A helical minibinder against a Poribacteria arsenate reductase

An arginine on a loop of the target, next to a proline, offers a binder both a positive charge and a long flank to lie against. Around it are further arginines, several acidic residues and a leucine. The target is the arsenate reductase (glutaredoxin) of a Poribacteria bacterium, and the binder has 68 residues. All structures and outcomes described here are computed, not measured.

Target sequence: MAKDWTLYHNPGCSKSRAAMAYLTDEGIDVDVVEYLDAPPTEGDIRNLLGKLGLAVRDIIRDGEDEYDEAGLGDETLSDGALIAAIVKQPILLQRPIIVRGDSAVIGRPTETIDDLR

Starting binder sequence: DEDESEEERAYNRLMYAVWRRRKKARPSFAFRKFITRIVIRLYRRDRMPFEDIIEVVDRLLALYERMQ

In silico complex, binder last:
């Protein structure tokens, strides 16, 4: 049976590690997705956006070199093009993302995870 | 400090300040998501200064409370 909680995790990111620690300290059994090694599909990203209640540009890290390299500053790009860019370069995905059931939050600050409890 | 850019640290400070205000006002989960989306747009797309974004958040939360 799949776990109720999922963490989209980058071990190199302090906020992502803080989310892991938060969930562990609360005794929450979480399914950890290291999305840099196991990139989300386009379907996964669309599902995340629905659970977050956010637009795709709200979850793109515009400070990454990959953002400029892919020309993502072009405001005429479709949502599909933006989603495909995240699939191709998962470093572009904002992290951490914590999912519970039909809801999700960006763990910035970490305490935002409380919204899912 | 963490291994984050100065821009990322500024983003995090903003989001923490927003979270503290939402915690105090206790708006619905749907309204918290709405505020989050507005804040991200104002900060990243409109490049609005921190203090002006916080003013918008305070006004939105005050409006929410009056509608309850």
């Amino acid at each position: 049976m799949a776990k109720d909680w999922t963490l989209y995790h980058n071990p190199g990111c302090s906020k992502s590690r803080a989310a892991m620690a938060y969930l562990t300290d609360e005794g929450i059994d979480v399914d950890v997705v290291e999305y840099l090694d196991a990139p989300p599909t386009e379907g996964d990203i669309r599902n995340l956006l629905g659970k977050l209640g956010l637009a795709v540009r709200d979850i793109i890290r515009d400070g990454e070199d990959e953002y400029d390299e892919a020309g993502l500053g072009d405001e005429t790009l479709s949502d599909g093009a933006l989603i495909a860019a995240i699939v191709k370069q998962p470093i572009l995905l904002q992290r951490p993302i914590i999912v519970r059931g039909d809801s999700a939050v960006i763990g910035r600050p970490t305490e935002t995870i409380d919204d899912l409890r | 400090d963490e291994d984050e850019s100065e821009e990322e640290r500024a983003y995090n400070r903003l989001m923490y300040a927003v979270w503290r205000r939402r915690k105090k006002a206790r708006p619905s989960f749907a309204f918290r998501k709405f505020i989050t989306r507005i804040v991200i747009r104002l900060y990243r797309r409109d490049r609005m200064p921190f203090e002006d974004i916080i003013e918008v958040v305070d006004r939105l939360l005050a409006l929410y409370e009056r509608m309850q």

The binder's first helix runs past this arginine and proline, R108 and P109, toward the target's E111 and D115. Its second helix reaches the target's L54, D58 and I60. Each variant is compared with the baseline, the best design up to that point, and all substitutions are in the binder.

The first variant combines I40A and R44D in the second helix, where I40 rests against target D58 and R44 hydrogen-bonds to the backbone of target I60. The pair is predicted to destabilize the complex severely, and no reliable binding mode emerges. Lost bulk or a new negative charge near target D58 and D62 could be responsible.

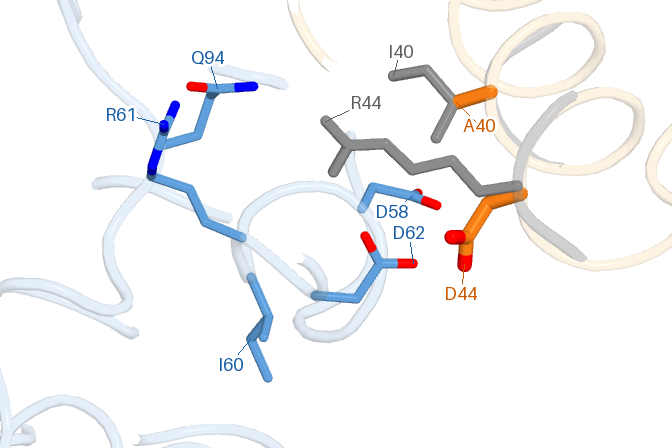
I40A and R44D, laid onto the earlier design's pose near target D58, I60 and D62, with old side chains gray, new ones orange and target residues blue. These views use one predicted model apiece and draw its polar contacts as dashes; a bond that most other predictions lack is treated as absent in the text.

R32N replaces a second-helix arginine that lies against target D115 and forms a salt bridge with it. The variant outperforms in silico and becomes the baseline. N32 only grazes D115, while binder D1 now meets target S14. Binder R22 also pairs with D115, so a second arginine there may be dispensable.

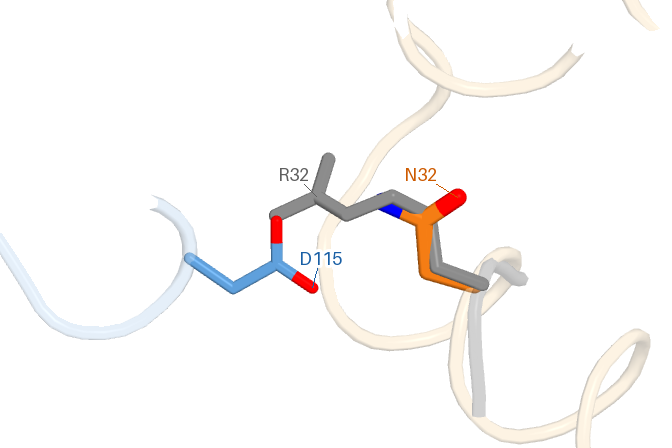
R32N beside target D115.

M15E changes a first-helix methionine that brushes target R108 and P109. The result is a large predicted loss, with the binder's placement left uncertain. Although an arginine is close, the position may be too sheltered for a carboxylate, which is costly to strip of water.

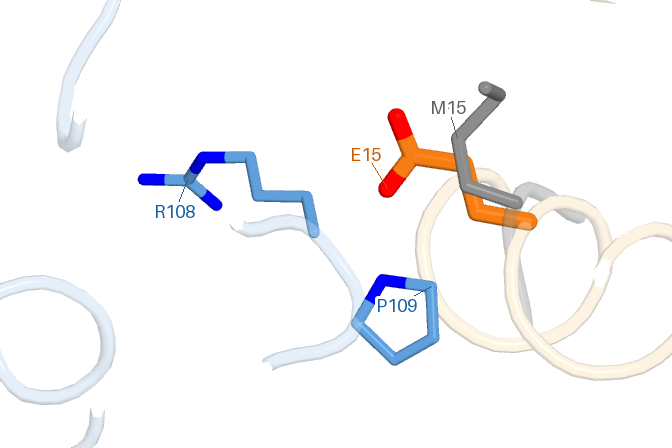
M15E near target R108 and P109.

Y11F and Y16E alter two first-helix tyrosines, which lie against target R108 and P109 respectively. Together they are predicted to strengthen binding, and both are carried forward. F11 keeps the contact with R108, suggesting that the ring suffices without its hydroxyl, while E16 has only a slight contact with P109. Neither can be credited separately.

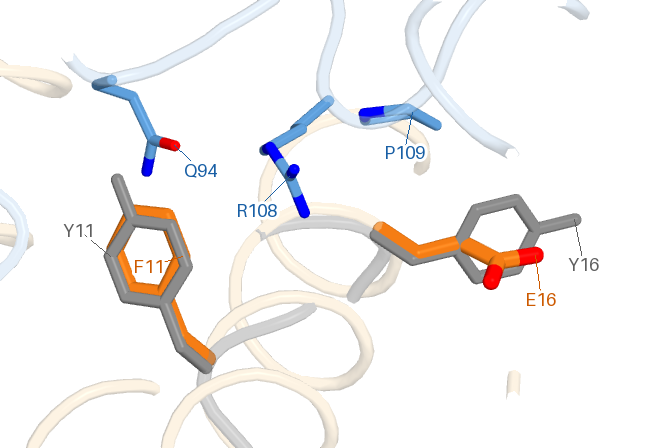
Y11F and Y16E with target Q94, R108 and P109.

R22Y and R44Y exchange two salt-bridging arginines for tyrosines. In this baseline, R22 in the first helix pairs with target D115, and R44 with target D62. The variant underperforms badly in silico and finds no convincing pose. Tyrosine cannot replace either positive charge, which is a plausible cause.

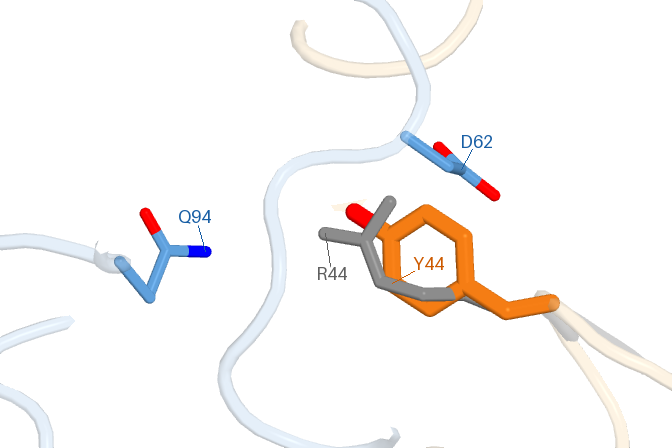
R44Y, laid onto the earlier design's pose, near target D62 and Q94.

R44K on its own keeps the charge of the residue that pairs with target D62. It is predicted to be beneficial and enters the baseline. K44 retains that salt bridge, while binder E4 loses its bridge to target R108 and binder E8 its hydrogen bond to target Q94. These contacts do not explain the gain.

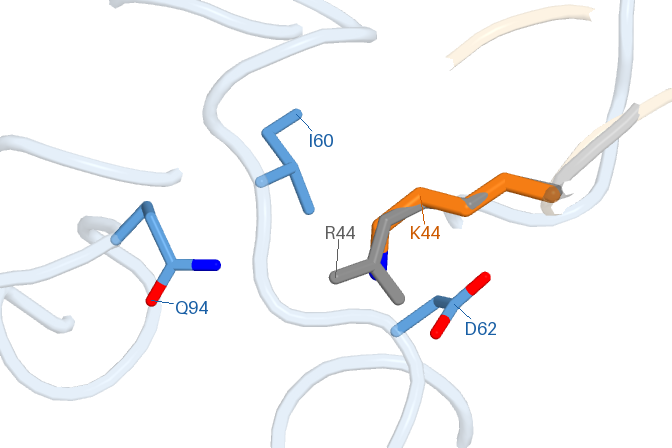
R44K with target I60, D62 and Q94.

The next variant pairs E2P, at an N-terminal loop residue with no lasting target contact, with E7R, at a first-helix glutamate close to the like charge of target D62. It is predicted to weaken binding sharply. Yet R7 forms a salt bridge with D62, in place of the one from binder K44, and P2 stays clear of the target. Proline may restrict the loop unfavorably, but the contacts give no clear cause.

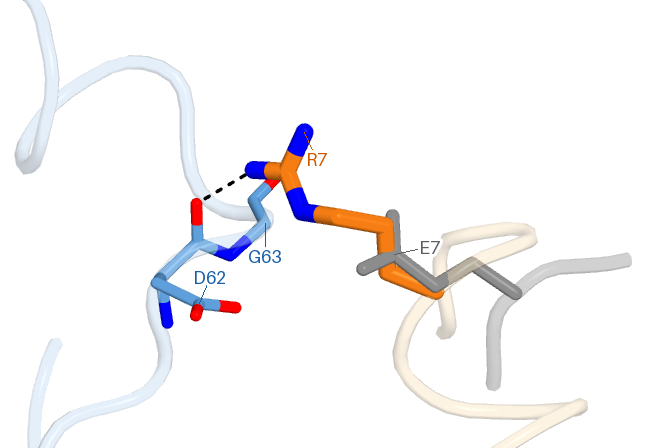
E7R near target D62 and G63.

M15S shortens the methionine at the edge of target R108 and P109, and R22K changes the partner of target D115. This is a large predicted loss, and the model no longer places the binder with confidence. Serine may be too small and polar, or lysine may fail to reproduce arginine's reach and hydrogen bonding.

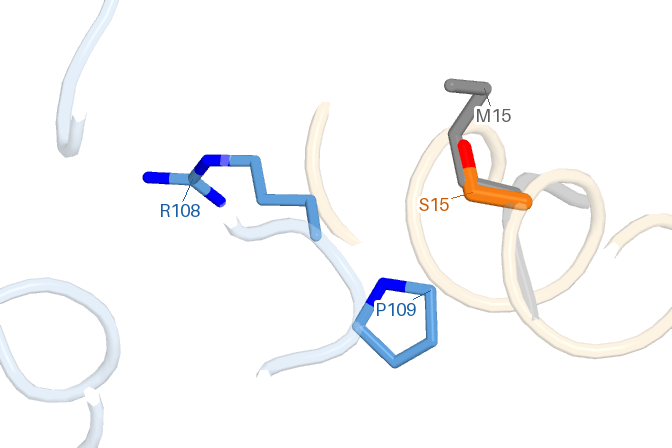
M15S near target R108 and P109.

E7R returns, again replacing the glutamate near target D62, now with Y43F at a second-helix position that makes no consistent target contact. The combination is predicted to stabilize the complex, and both substitutions join the baseline. R7 lies along D62 and pairs with it, F43 remains out of contact, and binder E4 and E8 recover their links to target R108 and Q94. Turning repulsion into attraction probably helps, but the opposite result with E2P shows that the accompanying substitution matters.

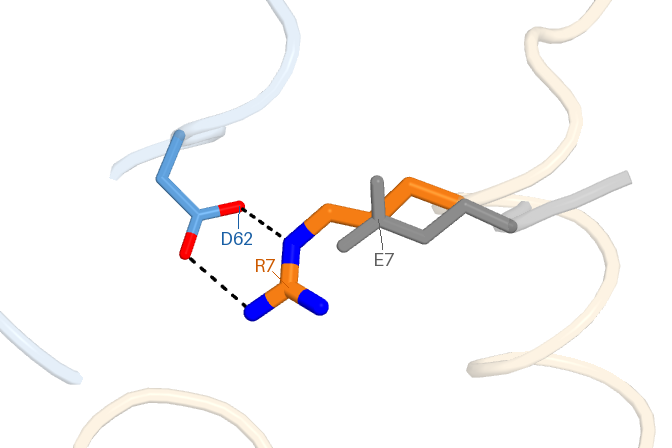
E7R beside target D62.

I40A alone trims an isoleucine that now rests against both target L54 and D58. It is predicted to be strongly deleterious, leaving no dependable pose. The branched side chain probably fills a space that alanine cannot. This substitution could by itself account for the first variant's loss, so the effect of R44D remains unknown.

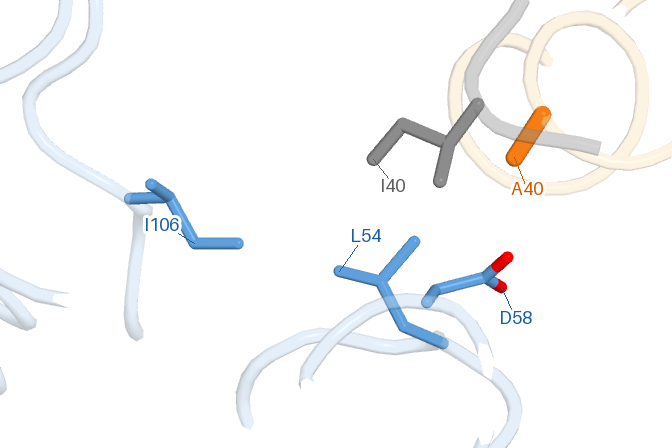
I40A with target L54, D58 and I106.

E4D shortens an N-terminal loop residue that forms a salt bridge with target R108. The change is predicted to be neutral, and the baseline stands. D4 pairs with both R61 and R108 of the target, so either acid seems able to serve from this loop.

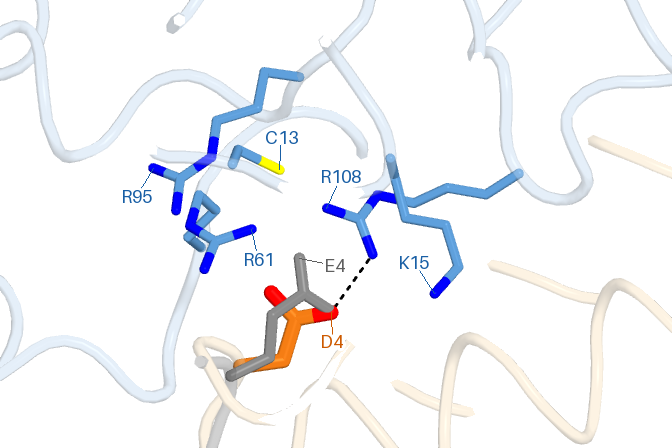
E4D with target K15, R61 and R108.

E8D and M15V both fall in the first helix. E8 lies against target R61 and R108, pairs with both and hydrogen-bonds to target Q94, while M15 skims R108 and P109. There is no appreciable predicted gain or loss, and neither is kept. D8 holds only the bridge to R61, but V15 sits more firmly against R108 and P109. The effects may offset each other, and valine's tolerance fits a preference for a nonpolar residue at 15.

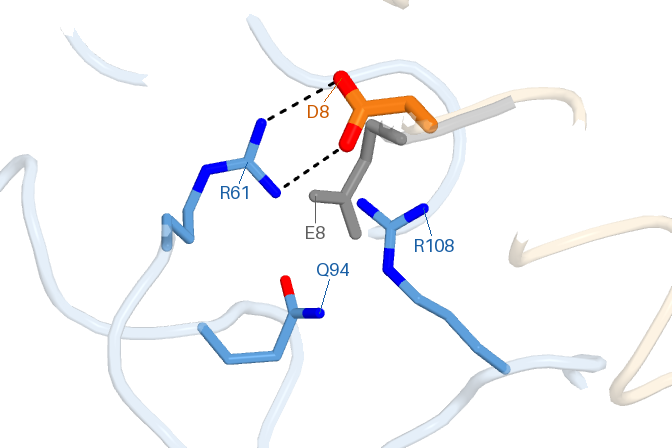
E8D with target R61, Q94 and R108.

E8H removes the charge that pairs with target R61 and R108, and F29D replaces a second-helix ring in light contact with target S103 and D115. The variant underperforms in silico. H8 hydrogen-bonds to R61 and touches target G63 and E64 but forms no salt bridge, and D29 makes no lasting contact. The lost charge pairing is a likely contributor, though an added acid near D115 may also cost.

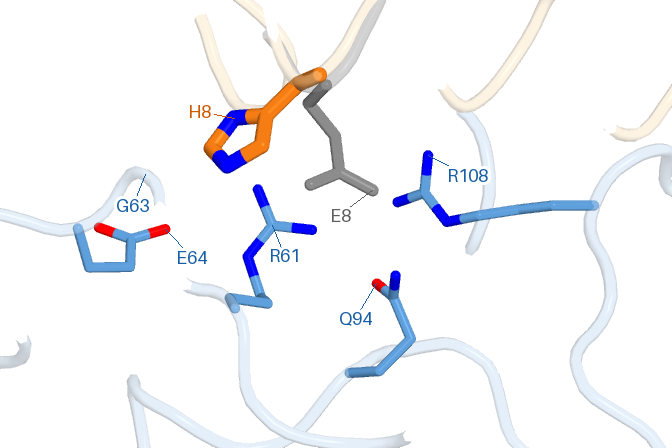
E8H with target R61, G63, E64 and R108.

D3A changes a loop residue that grazes target G12 and C13. It comes with K44R, at a lysine that now lies against target D58 and hydrogen-bonds to the I60 backbone. Predicted binding is essentially unchanged, so the baseline stays. A3 is out of contact, and R44 pairs with target D62. Lysine's earlier advantage may therefore depend on context.

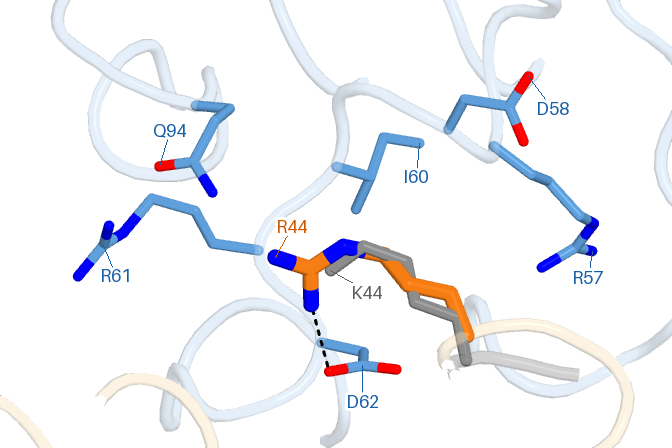
K44R with target D58, I60 and D62.

R7H and R37S replace the arginine paired with target D62 and a second-helix arginine resting on target L54. The pair is predicted to be neutral and is not adopted. H7 hydrogen-bonds to D62, while S37 only skirts target G53, L54 and D58. A hydrogen-bond donor may be enough at 7, and a long side chain appears optional at 37.

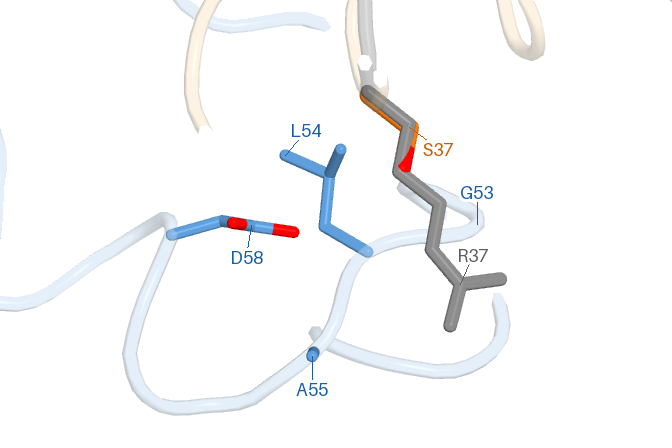
R37S with target G53, L54 and D58.

E4Y and R22F put aromatic rings in place of the residues that form salt bridges with target R108 and D115, respectively. They are predicted to weaken binding. Neither ring finds a steady contact, and binder E8 loses its bridge to R108 and its hydrogen bond to target Q94. New contacts from binder D1 and E2 apparently cannot make up for the lost charge pairs.

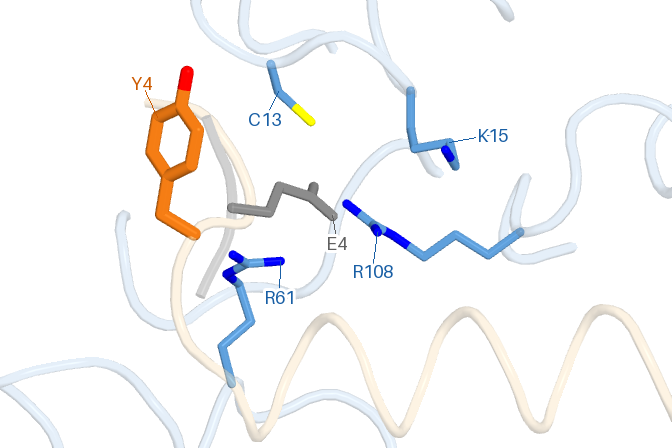
E4Y with target K15, R61 and R108.

D1E lengthens the terminal residue, which hydrogen-bonds to target S14, and N12S shortens a first-helix residue that hydrogen-bonds to target R108. The variant performs on a par with the baseline in silico and is set aside. E1 only brushes S14, but S12 preserves the bond to R108, suggesting that either small polar residue will do at 12.

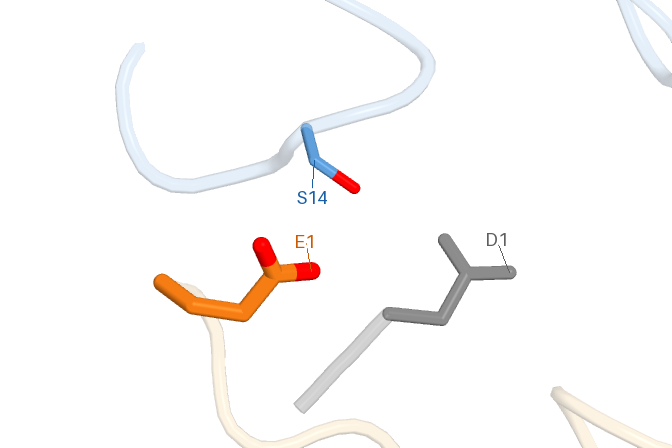
D1E near target S14, with the old binder laid onto the new pose.

E16I replaces a glutamate that now lies against target P109, close to the like charge of target E111. It is predicted to be neutral, and E16 stays. I16 keeps the proline contact without the repulsion, while binder E8 loses its bridge to target R108. The position seems to tolerate quite different side chains.

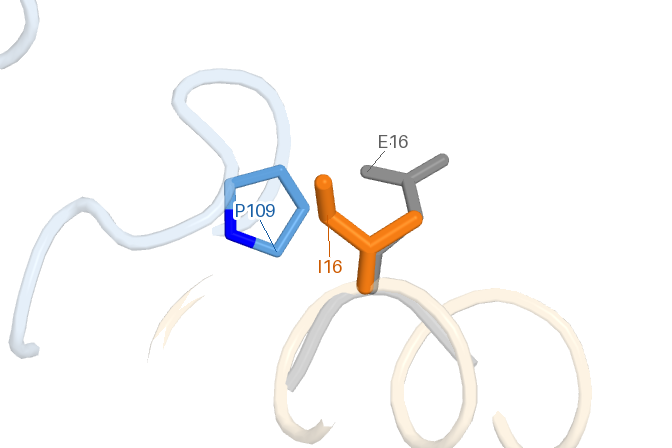
E16I beside target P109.

F29W enlarges the ring that lightly touches target S103 and D115, and K44G removes the side chain that meets target D58 and I60. The outcome is a predicted loss. W29 settles against S103, but G44 merely grazes target D62, and binder E4 and E8 give up contacts. Glycine is the likelier cause, since it sheds the charge and tends to loosen a helix, but it is not tested alone.

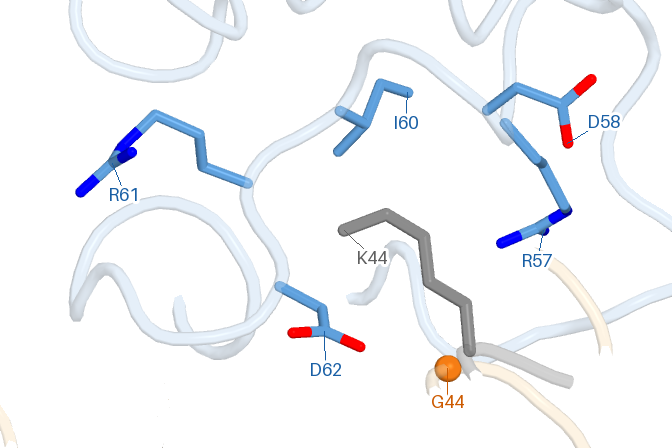
K44G with target D58, I60 and D62.

The best design overall carries E7R, Y11F, Y16E, R32N, Y43F and R44K. It far outperforms the starting binder in silico, and its interface is predicted with confidence.

Final binder sequence: DEDESERERAFNRLMEAVWRRRKKARPSFAFNKFITRIVIRLFKRDRMPFEDIIEVVDRLLALYERMQ

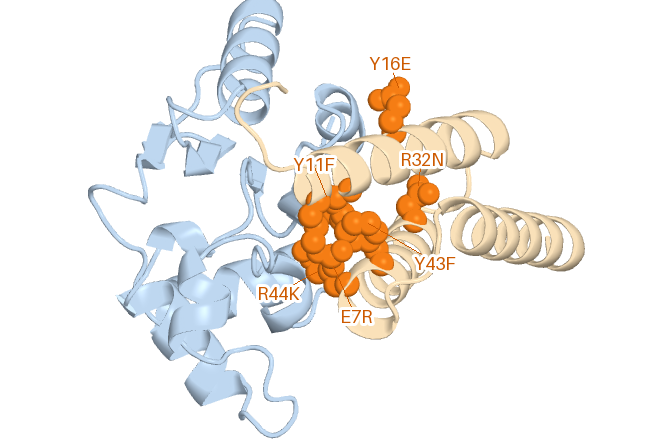
The whole final complex, with the target pale blue, the binder pale orange and side chains that differ from the start as orange spheres.

The predictions favor a binder that matches this target's charges around a few nonpolar contacts. The clearest preferences, each shown by a lone substitution, are for a bulky hydrophobic residue at binder position 40, against target L54 and D58, and against an acid at 15, where methionine or valine borders target R108 and P109. Binder F11 and W19 also cover that loop, though neither position is tested without a ring.

On evidence largely from paired substitutions, the predictions also favor acids at binder positions 4 and 8 facing target R61 and R108, and a small polar residue at 12. Toward the acidic side, they favor arginine or histidine at 7 and lysine or arginine at 44, near target D58 and D62. Target D115 appears best served by arginine at 22, with asparagine preferred to another arginine at 32. Positions 16 and 37 look permissive. The changes to avoid are shrinking I40, making position 15 polar, trading the salt-bridging residues for aromatic rings and, more tentatively, placing proline at 2 or glycine at 44.